Researcher: One aspartate dominates this site: several polar side chains from an antibody heavy chain crowd around it. The target is a ParE-like toxin domain-containing protein, and the binder is an antibody Fv. Both are numbered sequentially along each chain.

Target: MESRTTHSFRSAFAALPQEIQIRAQRAYHLFREDPGHPSLRFKKVAGLEKLYSVRIGLGYRALGVLEGSTIIWFWIGSHADYDRLI

Starting heavy-chain and light-chain sequences: VH: EVQLVESGGGLVQPGGSLRLSCAASGFTFSYYNMNWVRQAPGKGLEWVSYISSSGSSIYYADSVKGRFTISRDNAKNSLYLQMNSLRAEDTAVYYCARLLGLLRRIFLNNPKDYWGQGTLVTVSS VL: DIVMTQSPLSLPVTPGEPASISCRSSQSLVNFLGNNLLDWYLQKPGQSPQLLIYLASKRASGVPDRFSGSGSGTDFTLKISRVEAEDVGVYYCMQGYGNYTFGQGTRLEIK

Computed backbone of the complex, before any changes:
Amino acid sequence: MESRTTHSFRSAFAALPQEIQIRAQRAYHLFREDPGHPSLRFKKVAGLEKLYSVRIGLGYRALGVLEGSTIIWFWIGSHADYDRLI
Amino acid sequence: EVQLVESGGGLVQPGGSLRLSCAASGFTFSYYNMNWVRQAPGKGLEWVSYISSSGSSIYYADSVKGRFTISRDNAKNSLYLQMNSLRAEDTAVYYCARLLGLLRRIFLNNPKDYWGQGTLVTVSS
Amino acid sequence: DIVMTQSPLSLPVTPGEPASISCRSSQSLVNFLGNNLLDWYLQKPGQSPQLLIYLASKRASGVPDRFSGSGSGTDFTLKISRVEAEDVGVYYCMQGYGNYTFGQGTRLEIK
């Protein structure tokens, strides 16, 4: 599964605390090797066919859209902000 | 067909308590964030509270914070509002509402909000 | 909280004529995806509110095309090209950017 990021994702990522940026980079590398790894909790957003989430840790998540065999990460932020989006 | 049915409204004295319930059917309740919205007689709509699909995120309007508690039981397809320390200004019809978040509004072909019929709460001496 | 201000608050209209309702927010409602998080609801007499317009300009299912929404940032407009008797009720704008807040409502009446 290929993995890409949008400008909006990279902008949101750059605004995160450094500790969270490090965790997100680790989650990104782990996802590329094993998207099924339990710590990622990579799953479809309930009721939306193409929308997926992963757990970053420390109360943060990322959202991506699956297009063919490529996931396009467009958002990263707090779990509370995630809840408001879905 | 989607249904939201509120119950538990009634007449209560200032300082009293009341528990509202909302029974959901016709959709997978555990997928959706839920809200309470109220409307005082002859007045406009006022959002009261929000609870996320899992129950992990909860928010209140400042006017009710500390007095009202929202909760849900996904096994029973039910939403609740515990109202304590009631005041005359809490008199309103209370609606249970499924208001869709941004991403569902964008990604669904036919996004819909659903509202119950409302239940009347009257706070009076 | 984000304050939503509607005008007019009362709108008597002759059937067949256009109507326009304004909604202004105390801050921009544009999110990171470029969407305006502004919805319009109609509450017909004796009924619960129903969604008319979402994301400032998209019509909800079953809403006649005489209803249209426009605007961006802080200023939004709902237009009805030709008012019909069934359009009577109270119109509310609502922002979804933060904790939900509604405008005061605009009562549309047939004169």
């Amino acid at each position: 599964m290929e993995s890409r990021t949008t400008h909006s994702f990279r902008s949101a990522f750059a605004a995160l605390p450094q500790e969270i940026q490090i965790r997100a980079q680790r989650a990104y590398h782990l996802f590329r090797e094993d998207p099924g790894h339990p710590s990622l909790r990579f799953k479809k957003v309930a009721g939306l066919e193409k929308l997926y989430s992963v757990r970053i840790g420390l109360g943060y998540r990322a959202l991506g859209v699956l297009e063919g065999s490529t996931i396009i990460w467009f958002w990263i932020g707090s779990h509370a902000d995630y809840d408001r989006l879905i | 067909e989607v249904q939201l049915v509120e119950s538990g409204g009634g007449l209560v004295q200032p300082g009293g308590s009341l528990r509202l319930s909302c029974a959901a059917s016709g959709f997978t309740f555990s997928y959706y964030n839920m809200n309470w919205v109220r409307q005082a007689p002859g007045k406009g709509l006022e959002w009261v509270s929000y609870i996320s699909s899992s129950g992990s995120s909860i928010y209140y309007a400042d006017s009710v914070k500390g007095r009202f508690t929202i909760s849900r039981d996904n096994a029973k397809n039910s939403l609740y509002l515990q109202m304590n320390s009631l005041r005359a200004e809490d008199t309103a019809v209370y609606y249970c509402a499924r208001l869709l978040g941004l991403l569902r509004r964008i990604f669904l072909n036919n996004p819909k909000d659903y509202w119950g019929q409302g239940t009347l709460v009257t706070v009076s001496s | 909280d984000i304050v939503m201000t509607q005008s007019p608050l009362s709108l008597p209209v002759t059937p067949g004529e256009p109507a326009s309702i304004s909604c202004r927010s105390s801050q921009s409602l544009v999110n990171f995806l470029g969407n305006n998080l502004l919805d319009w609801y109609l509450q017909k007499p004796g009924q619960s509110p129903q969604l008319l317009i979402y994301l400032a300009s998209k019509r909800a299912s079953g809403v006649p095309d005489r209803f249209s929404g426009s605007g961006s940032g802080t200023d939004f407009t709902l237009k009805i090209s030709r008012v019909e008797a069934e359009d009577v009720g109270v119109y509310y704008c609502m922002q979804g950017y933060g904790n939900y807040t509604f405008g005061q409502g605009t009562r549309l009446e047939i004169k």

Modeller: That aspartate is the target's D83. Heavy-chain S52, S56 and S57 hydrogen-bond to it, while N33 and Y50 reach its backbone. Nearby, heavy-chain CDR-H3 covers a greasy patch including L51, F74 and L85. All of this is computed: a structure prediction model's interface score, not a laboratory assay, decides each outcome.

Researcher: Is this binder improved by S to T at position 57 of the heavy chain? S57, in CDR-H2, hydrogen-bonds to D83 and packs against it.

Modeller: It appears so; predicted binding is better, and T57 joins the template. T57 keeps both D83 contacts and adds packing on the target's A80. Probably the extra methyl helps while the hydroxyl is retained.

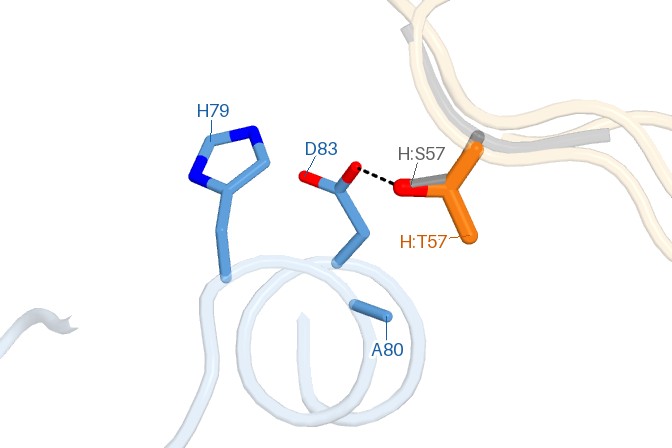
Heavy-chain S57T beside target residues H79, A80 and D83, with the old side chain gray, the new one orange and the target's residues blue. These views use one predicted model apiece and draw its polar contacts as dashes; the discussion ignores those that don't recur across predictions.

Researcher: Does F to L at position 107 of the heavy chain reduce the binder's affinity for the target? F107, in CDR-H3, packs on L51 and V65.

Modeller: No, predicted affinity seems steady, so the template keeps F107. L107 still packs on L51 but trades V65 for L48. Perhaps either greasy side chain is enough here.

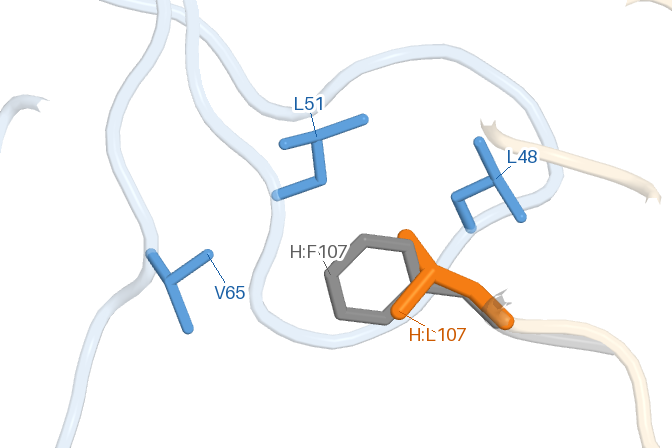
Heavy-chain F107L beside target residues L48, L51 and V65.

Researcher: I wonder if you could help me understand the effect of R to H at position 104 of the heavy chain on how well the binder recognises the target. R104, in CDR-H3, hydrogen-bonds to the backbone of A46 and packs on L48 and I86.

Modeller: Predicted recognition suffers badly, and the template keeps R104. H104 retains only the I86 packing. Contacts also disappear elsewhere: S56 with H79, T57 with A80, and L103 with F74, though F107 gains F74. Histidine is shorter and less reliably charged, which may explain the large loss.

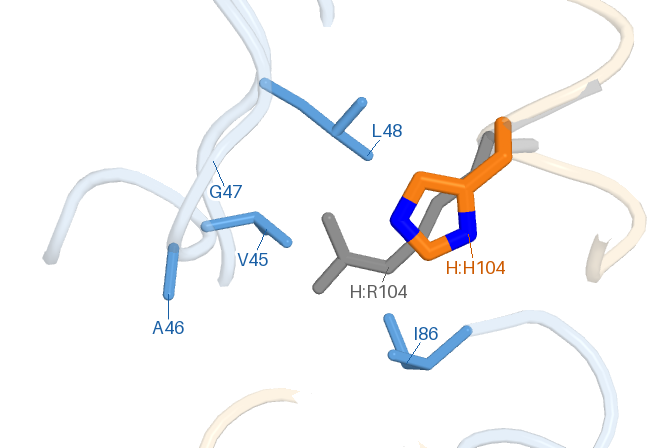
Heavy-chain R104H beside target residues V45, A46, G47, L48 and I86.

Researcher: With L to V at position 102 of the heavy chain, is binding to the target tightened or loosened? L102, in CDR-H3, packs on L85 and shares a backbone-to-backbone hydrogen bond with it.

Modeller: Seemingly neither, by the prediction; the template is unchanged. V102 keeps both contacts, so the slightly smaller greasy side chain seems sufficient.

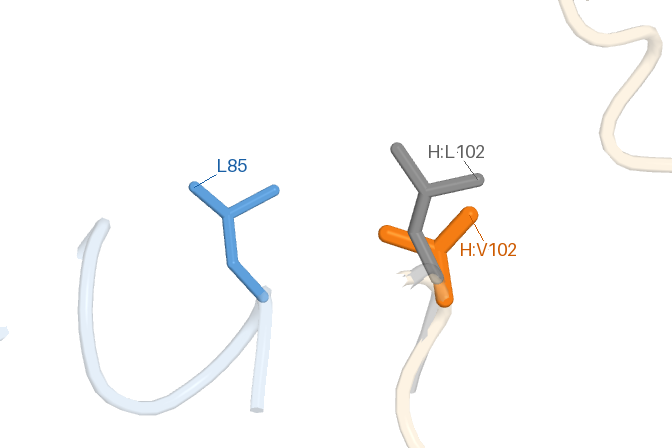
Heavy-chain L102V beside target residue L85.

Researcher: Is this binder improved by two heavy-chain CDR-H3 substitutions made together, G to S at position 101 and I to L at position 106? G101 lies near R84, L85 and I86 with little real contact, and I106 has no steady contact with the target.

Modeller: It appears so; modelled binding is better, and both enter the template. S101 hydrogen-bonds to the backbone of L85 and I86 and packs on both, while L102 loses its backbone bond with L85. L106 still has no steady contact. The new polar contacts may contribute, but the trial cannot separate the two substitutions.

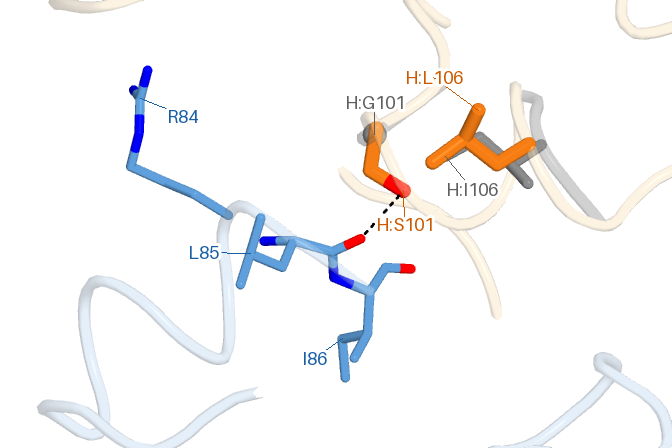
Heavy-chain G101S and I106L, with target residues R84, L85 and I86.

Researcher: Does Y to N at position 50 of the heavy chain reduce affinity for the target? Y50, in CDR-H2, hydrogen-bonds to the backbone of D83 and packs on R84.

Modeller: No, computed affinity seems steady, and the template keeps Y50. N50 has no steady target contact, but light-chain N99 gains a hydrogen bond to R84. That may compensate, although the contacts don't settle it.

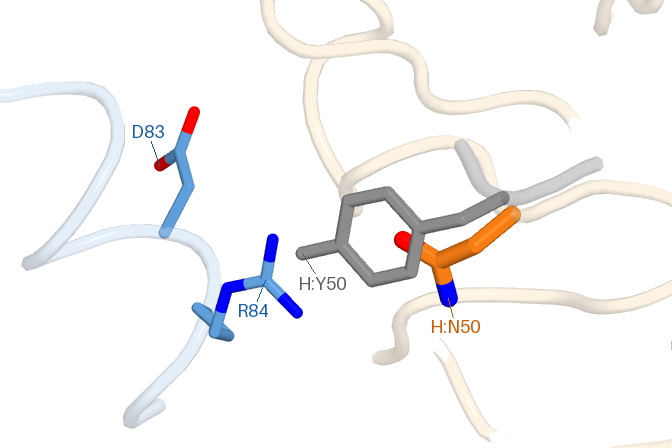
Heavy-chain Y50N beside target residues D83 and R84.

Researcher: F to L at position 107 of the heavy chain comes up again, now on a template carrying T57, S101 and L106. What is its effect on how well the binder recognises the target? F107 still packs on L51 and V65.

Modeller: Predicted recognition again looks essentially the same, and F107 stays. L107 packs on L48 and L51, as before. The tolerance for either greasy side chain seems to survive the change of template.

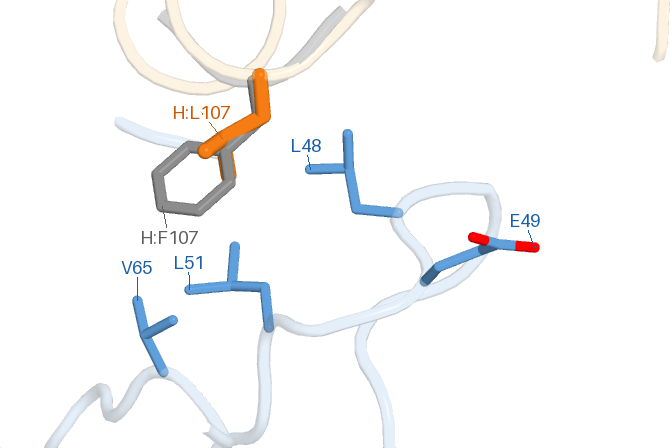
Heavy-chain F107L on the updated template, with target residues L48, E49, L51 and V65.

Researcher: With L to Y at position 103 of the heavy chain, is binding tightened or loosened? L103, in CDR-H3, packs on L51, F74 and L85 and shares a backbone-to-backbone bond with L85.

Modeller: Loosened, and by a large margin, in the prediction; L103 stays in the template. Y103 keeps those contacts and even adds L63, but F107 loses V65. A bulkier side chain with a polar hydroxyl may suit this greasy patch poorly, so more contacts need not mean better predicted binding.

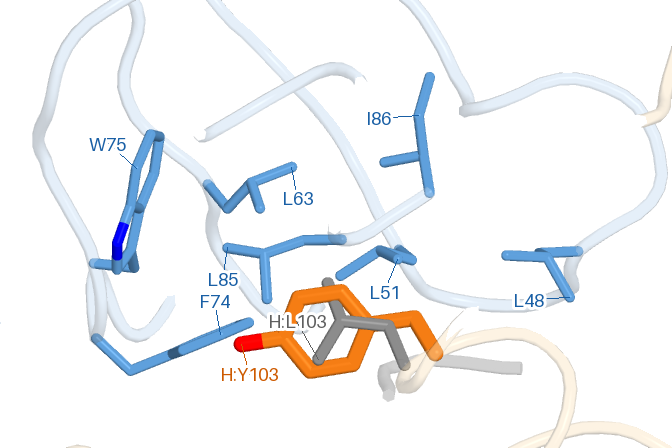
Heavy-chain L103Y among target residues L48, L51, L63, F74, W75, L85 and I86.

Researcher: Is this binder improved by S to T at position 101 of the heavy chain? S101 hydrogen-bonds to the backbone of L85 and I86 and packs on both.

Modeller: It appears not; expected binding worsens, and the template keeps S101. T101 holds both hydrogen bonds but loses the L85 packing. Y50 also loses R84 and R104 loses its I86 packing, while L103 gains I86. The added methyl may be too much bulk here.

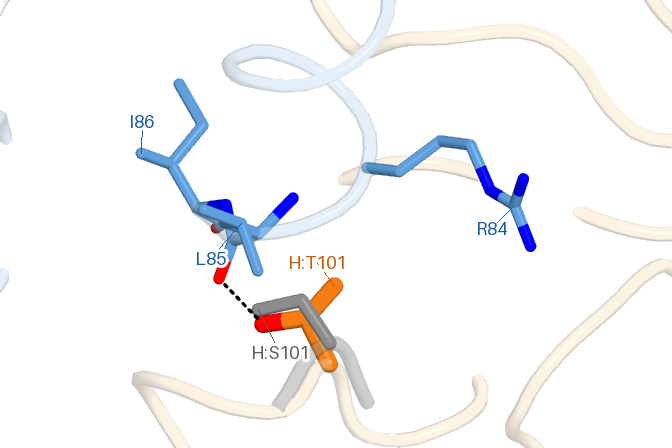
Heavy-chain S101T beside target residues R84, L85 and I86.

Researcher: Does R to K at position 104 of the heavy chain reduce affinity? In this template R104 hydrogen-bonds to the backbone of A46 and I86 and packs on L48 and I86.

Modeller: No, modelled affinity seems steady; the template keeps R104. K104 retains the I86 backbone bond and the L48 packing but loses the A46 bond. Light-chain Y97 gains a backbone hydrogen bond to R84. A long, positively charged side chain may be what matters most.

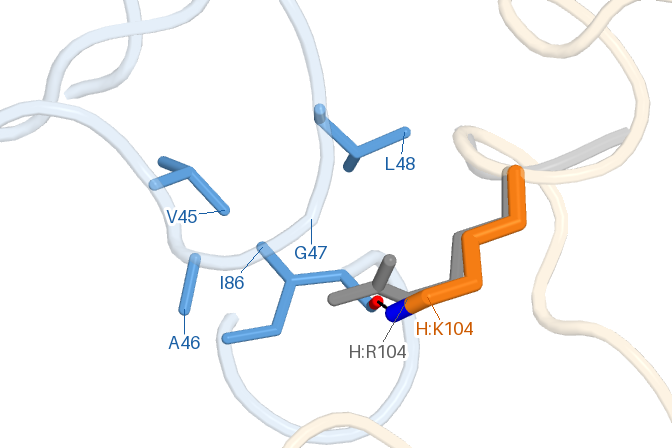
Heavy-chain R104K beside target residues V45, A46, G47, L48 and I86.

Researcher: What does L to M at position 103 of the heavy chain do to recognition of the target? L103 packs on L51, F74 and L85, with its backbone bonded to that of L85.

Modeller: Predicted recognition improves, and M103 joins the template. M103 keeps every one of those contacts and adds packing on I86, while R104 gives up its own I86 packing. Methionine's long, flexible, greasy side chain plausibly suits the patch.

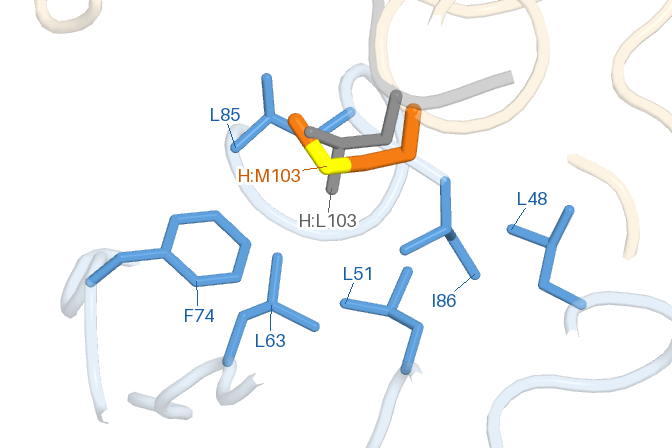
Heavy-chain L103M among target residues L48, L51, L63, F74, L85 and I86.

Researcher: With T to Y at position 57 of the heavy chain, is binding tightened or loosened? T57 packs on A80 and D83 and hydrogen-bonds to D83.

Modeller: Loosened, according to the prediction; T57 stays. Y57 packs on H79, A80 and D83 but loses its hydrogen bond. The bonds from S52 and S56 to D83, and from Y50 to its backbone, vanish too. The larger side chain may disturb the polar cluster.

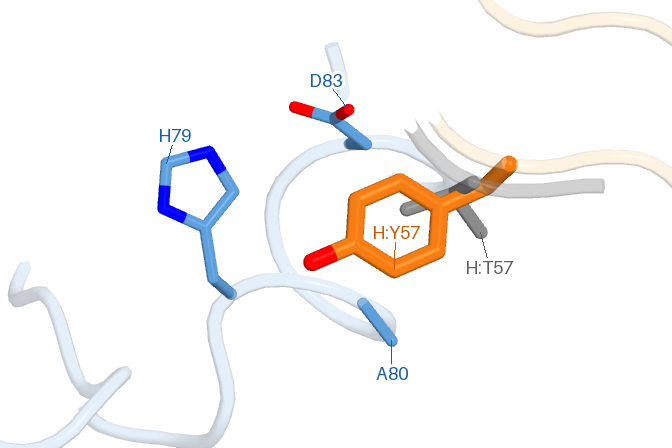
Heavy-chain T57Y beside target residues H79, A80 and D83.

Researcher: Is this binder improved by Y to F at position 31 of the heavy chain? Y31, in CDR-H1, packs on A46 and G47.

Modeller: It appears not; predicted binding doesn't change, nor does the template. F31 packs on the same two residues, so the aromatic ring seems to suffice without the hydroxyl.

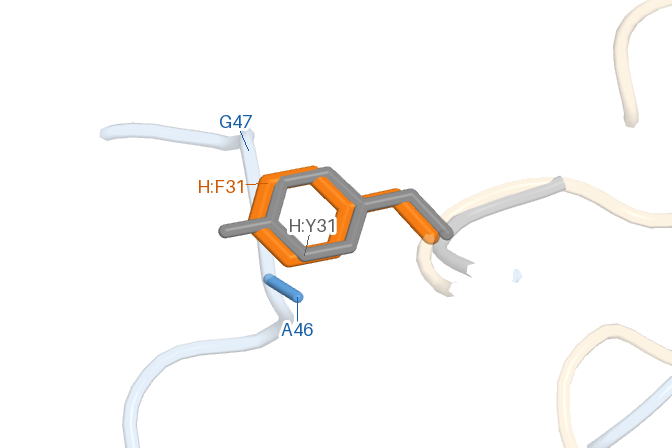
Heavy-chain Y31F beside target residues A46 and G47.

Researcher: Does T to V at position 57 of the heavy chain reduce affinity? T57 still packs on A80 and D83 and bonds to D83.

Modeller: Yes, computed affinity seems to decrease, and T57 stays. V57 packs only on A80. N33 and Y50 lose their bonds to D83's backbone, and light-chain F32 loses L85. New contacts, including a bond from heavy-chain S54 to D83, don't rescue the prediction. Valine is close to threonine in size but lacks the hydroxyl, which probably matters.

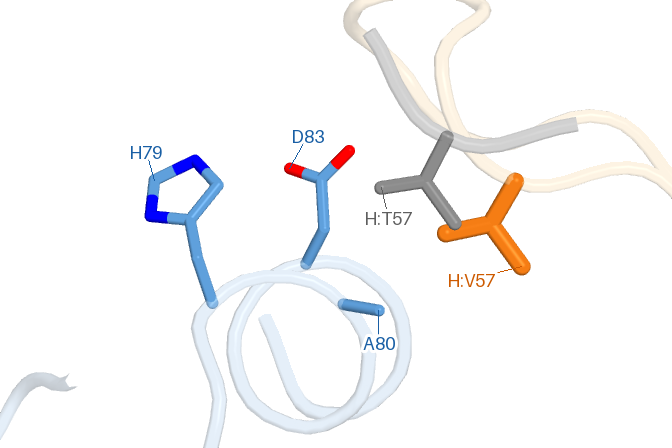
Heavy-chain T57V beside target residues H79, A80 and D83.

Researcher: What happens to recognition with S to G at position 101 and M to L at position 103, both in the heavy chain? S101 bonds to the backbone of L85 and I86 and packs on I86; M103 packs on L51, F74, L85 and I86 and shares a backbone bond with L85.

Modeller: Predicted recognition suffers, and the template keeps both residues. G101 makes little contact, whereas L103 retains all of M103's. R104 loses its I86 bond but packs there instead, F107 loses L51, and L102 regains its backbone bond with L85. Losing the serine's polar contacts may hurt, but the pair cannot be separated here.

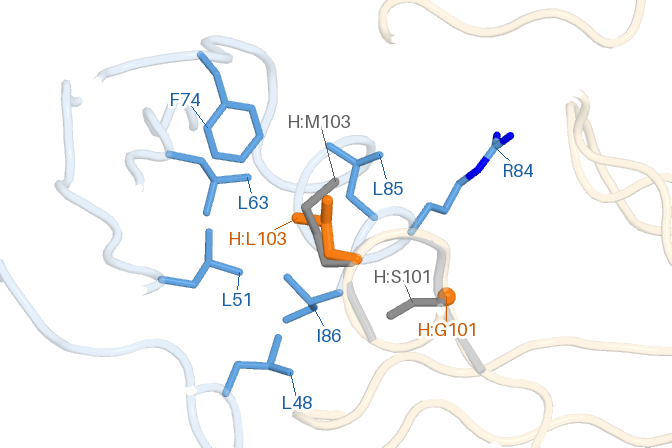
Heavy-chain S101G and M103L among target residues L48, L51, L63, F74, R84, L85 and I86.

Researcher: With R to F at position 104 of the heavy chain, is binding tightened or loosened? R104 bonds to the backbone of A46 and I86 and packs on L48.

Modeller: Loosened, by the model's estimate; R104 stays. F104 packs on G47, L48 and I86 but makes neither hydrogen bond. Greasy contact apparently doesn't replace the charged, polar side chain.

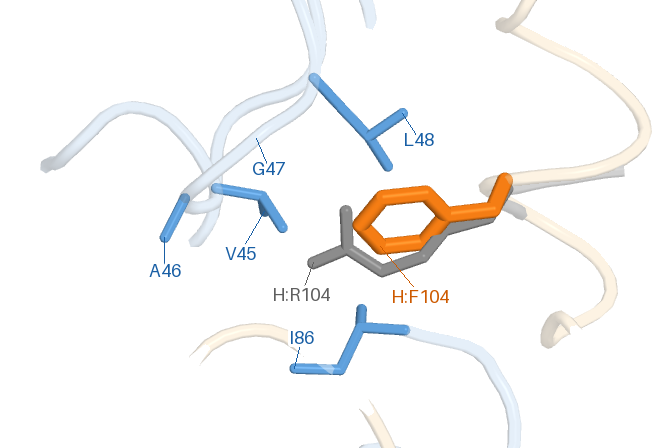
Heavy-chain R104F beside target residues V45, A46, G47, L48 and I86.

Researcher: Where does that leave the template?

Modeller: The best design overall carries four heavy-chain substitutions, S57T, G101S, I106L and L103M, and is predicted to be far better than the start.

Final heavy-chain and light-chain sequences: VH: EVQLVESGGGLVQPGGSLRLSCAASGFTFSYYNMNWVRQAPGKGLEWVSYISSSGSTIYYADSVKGRFTISRDNAKNSLYLQMNSLRAEDTAVYYCARLLSLMRRLFLNNPKDYWGQGTLVTVSS VL: DIVMTQSPLSLPVTPGEPASISCRSSQSLVNFLGNNLLDWYLQKPGQSPQLLIYLASKRASGVPDRFSGSGSGTDFTLKISRVEAEDVGVYYCMQGYGNYTFGQGTRLEIK

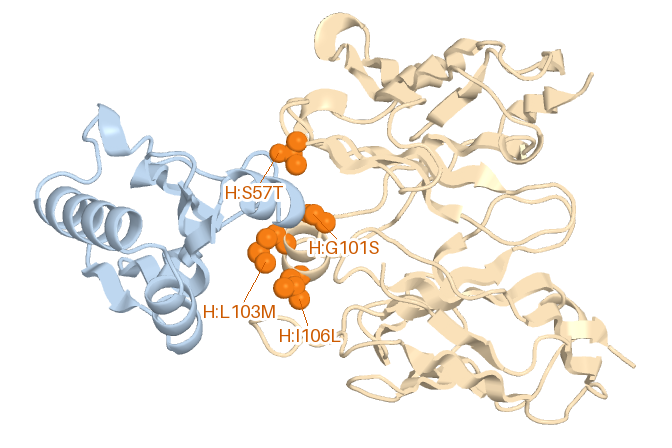
The whole final complex, target pale blue and binder pale orange, with the side chains that differ from the start as orange spheres.

Researcher: So what does this target want from a binder?

Modeller: The predictions favor these features, all in the heavy chain. Around D83, position 57 wants a compact side chain with a hydroxyl: threonine beats serine, while valine and tyrosine both do worse. Against L51, F74 and L85, position 103 wants a flexible, greasy side chain; methionine beats leucine, and tyrosine is much worse. Near A46, L48 and I86, position 104 wants length and positive charge: arginine and lysine score alike, while phenylalanine is worse and histidine far worse.

At position 101, serine looks favorable and threonine is worse, but serine's advantage over glycine was only seen alongside other substitutions. L106 arrived with S101 and touches nothing steadily, so its role is unclear. Positions 31, 50, 102 and 107 tolerate the single changes tried. Avoid bulk beside D83, a polar ring in the greasy patch, and loss of the positive charge at 104.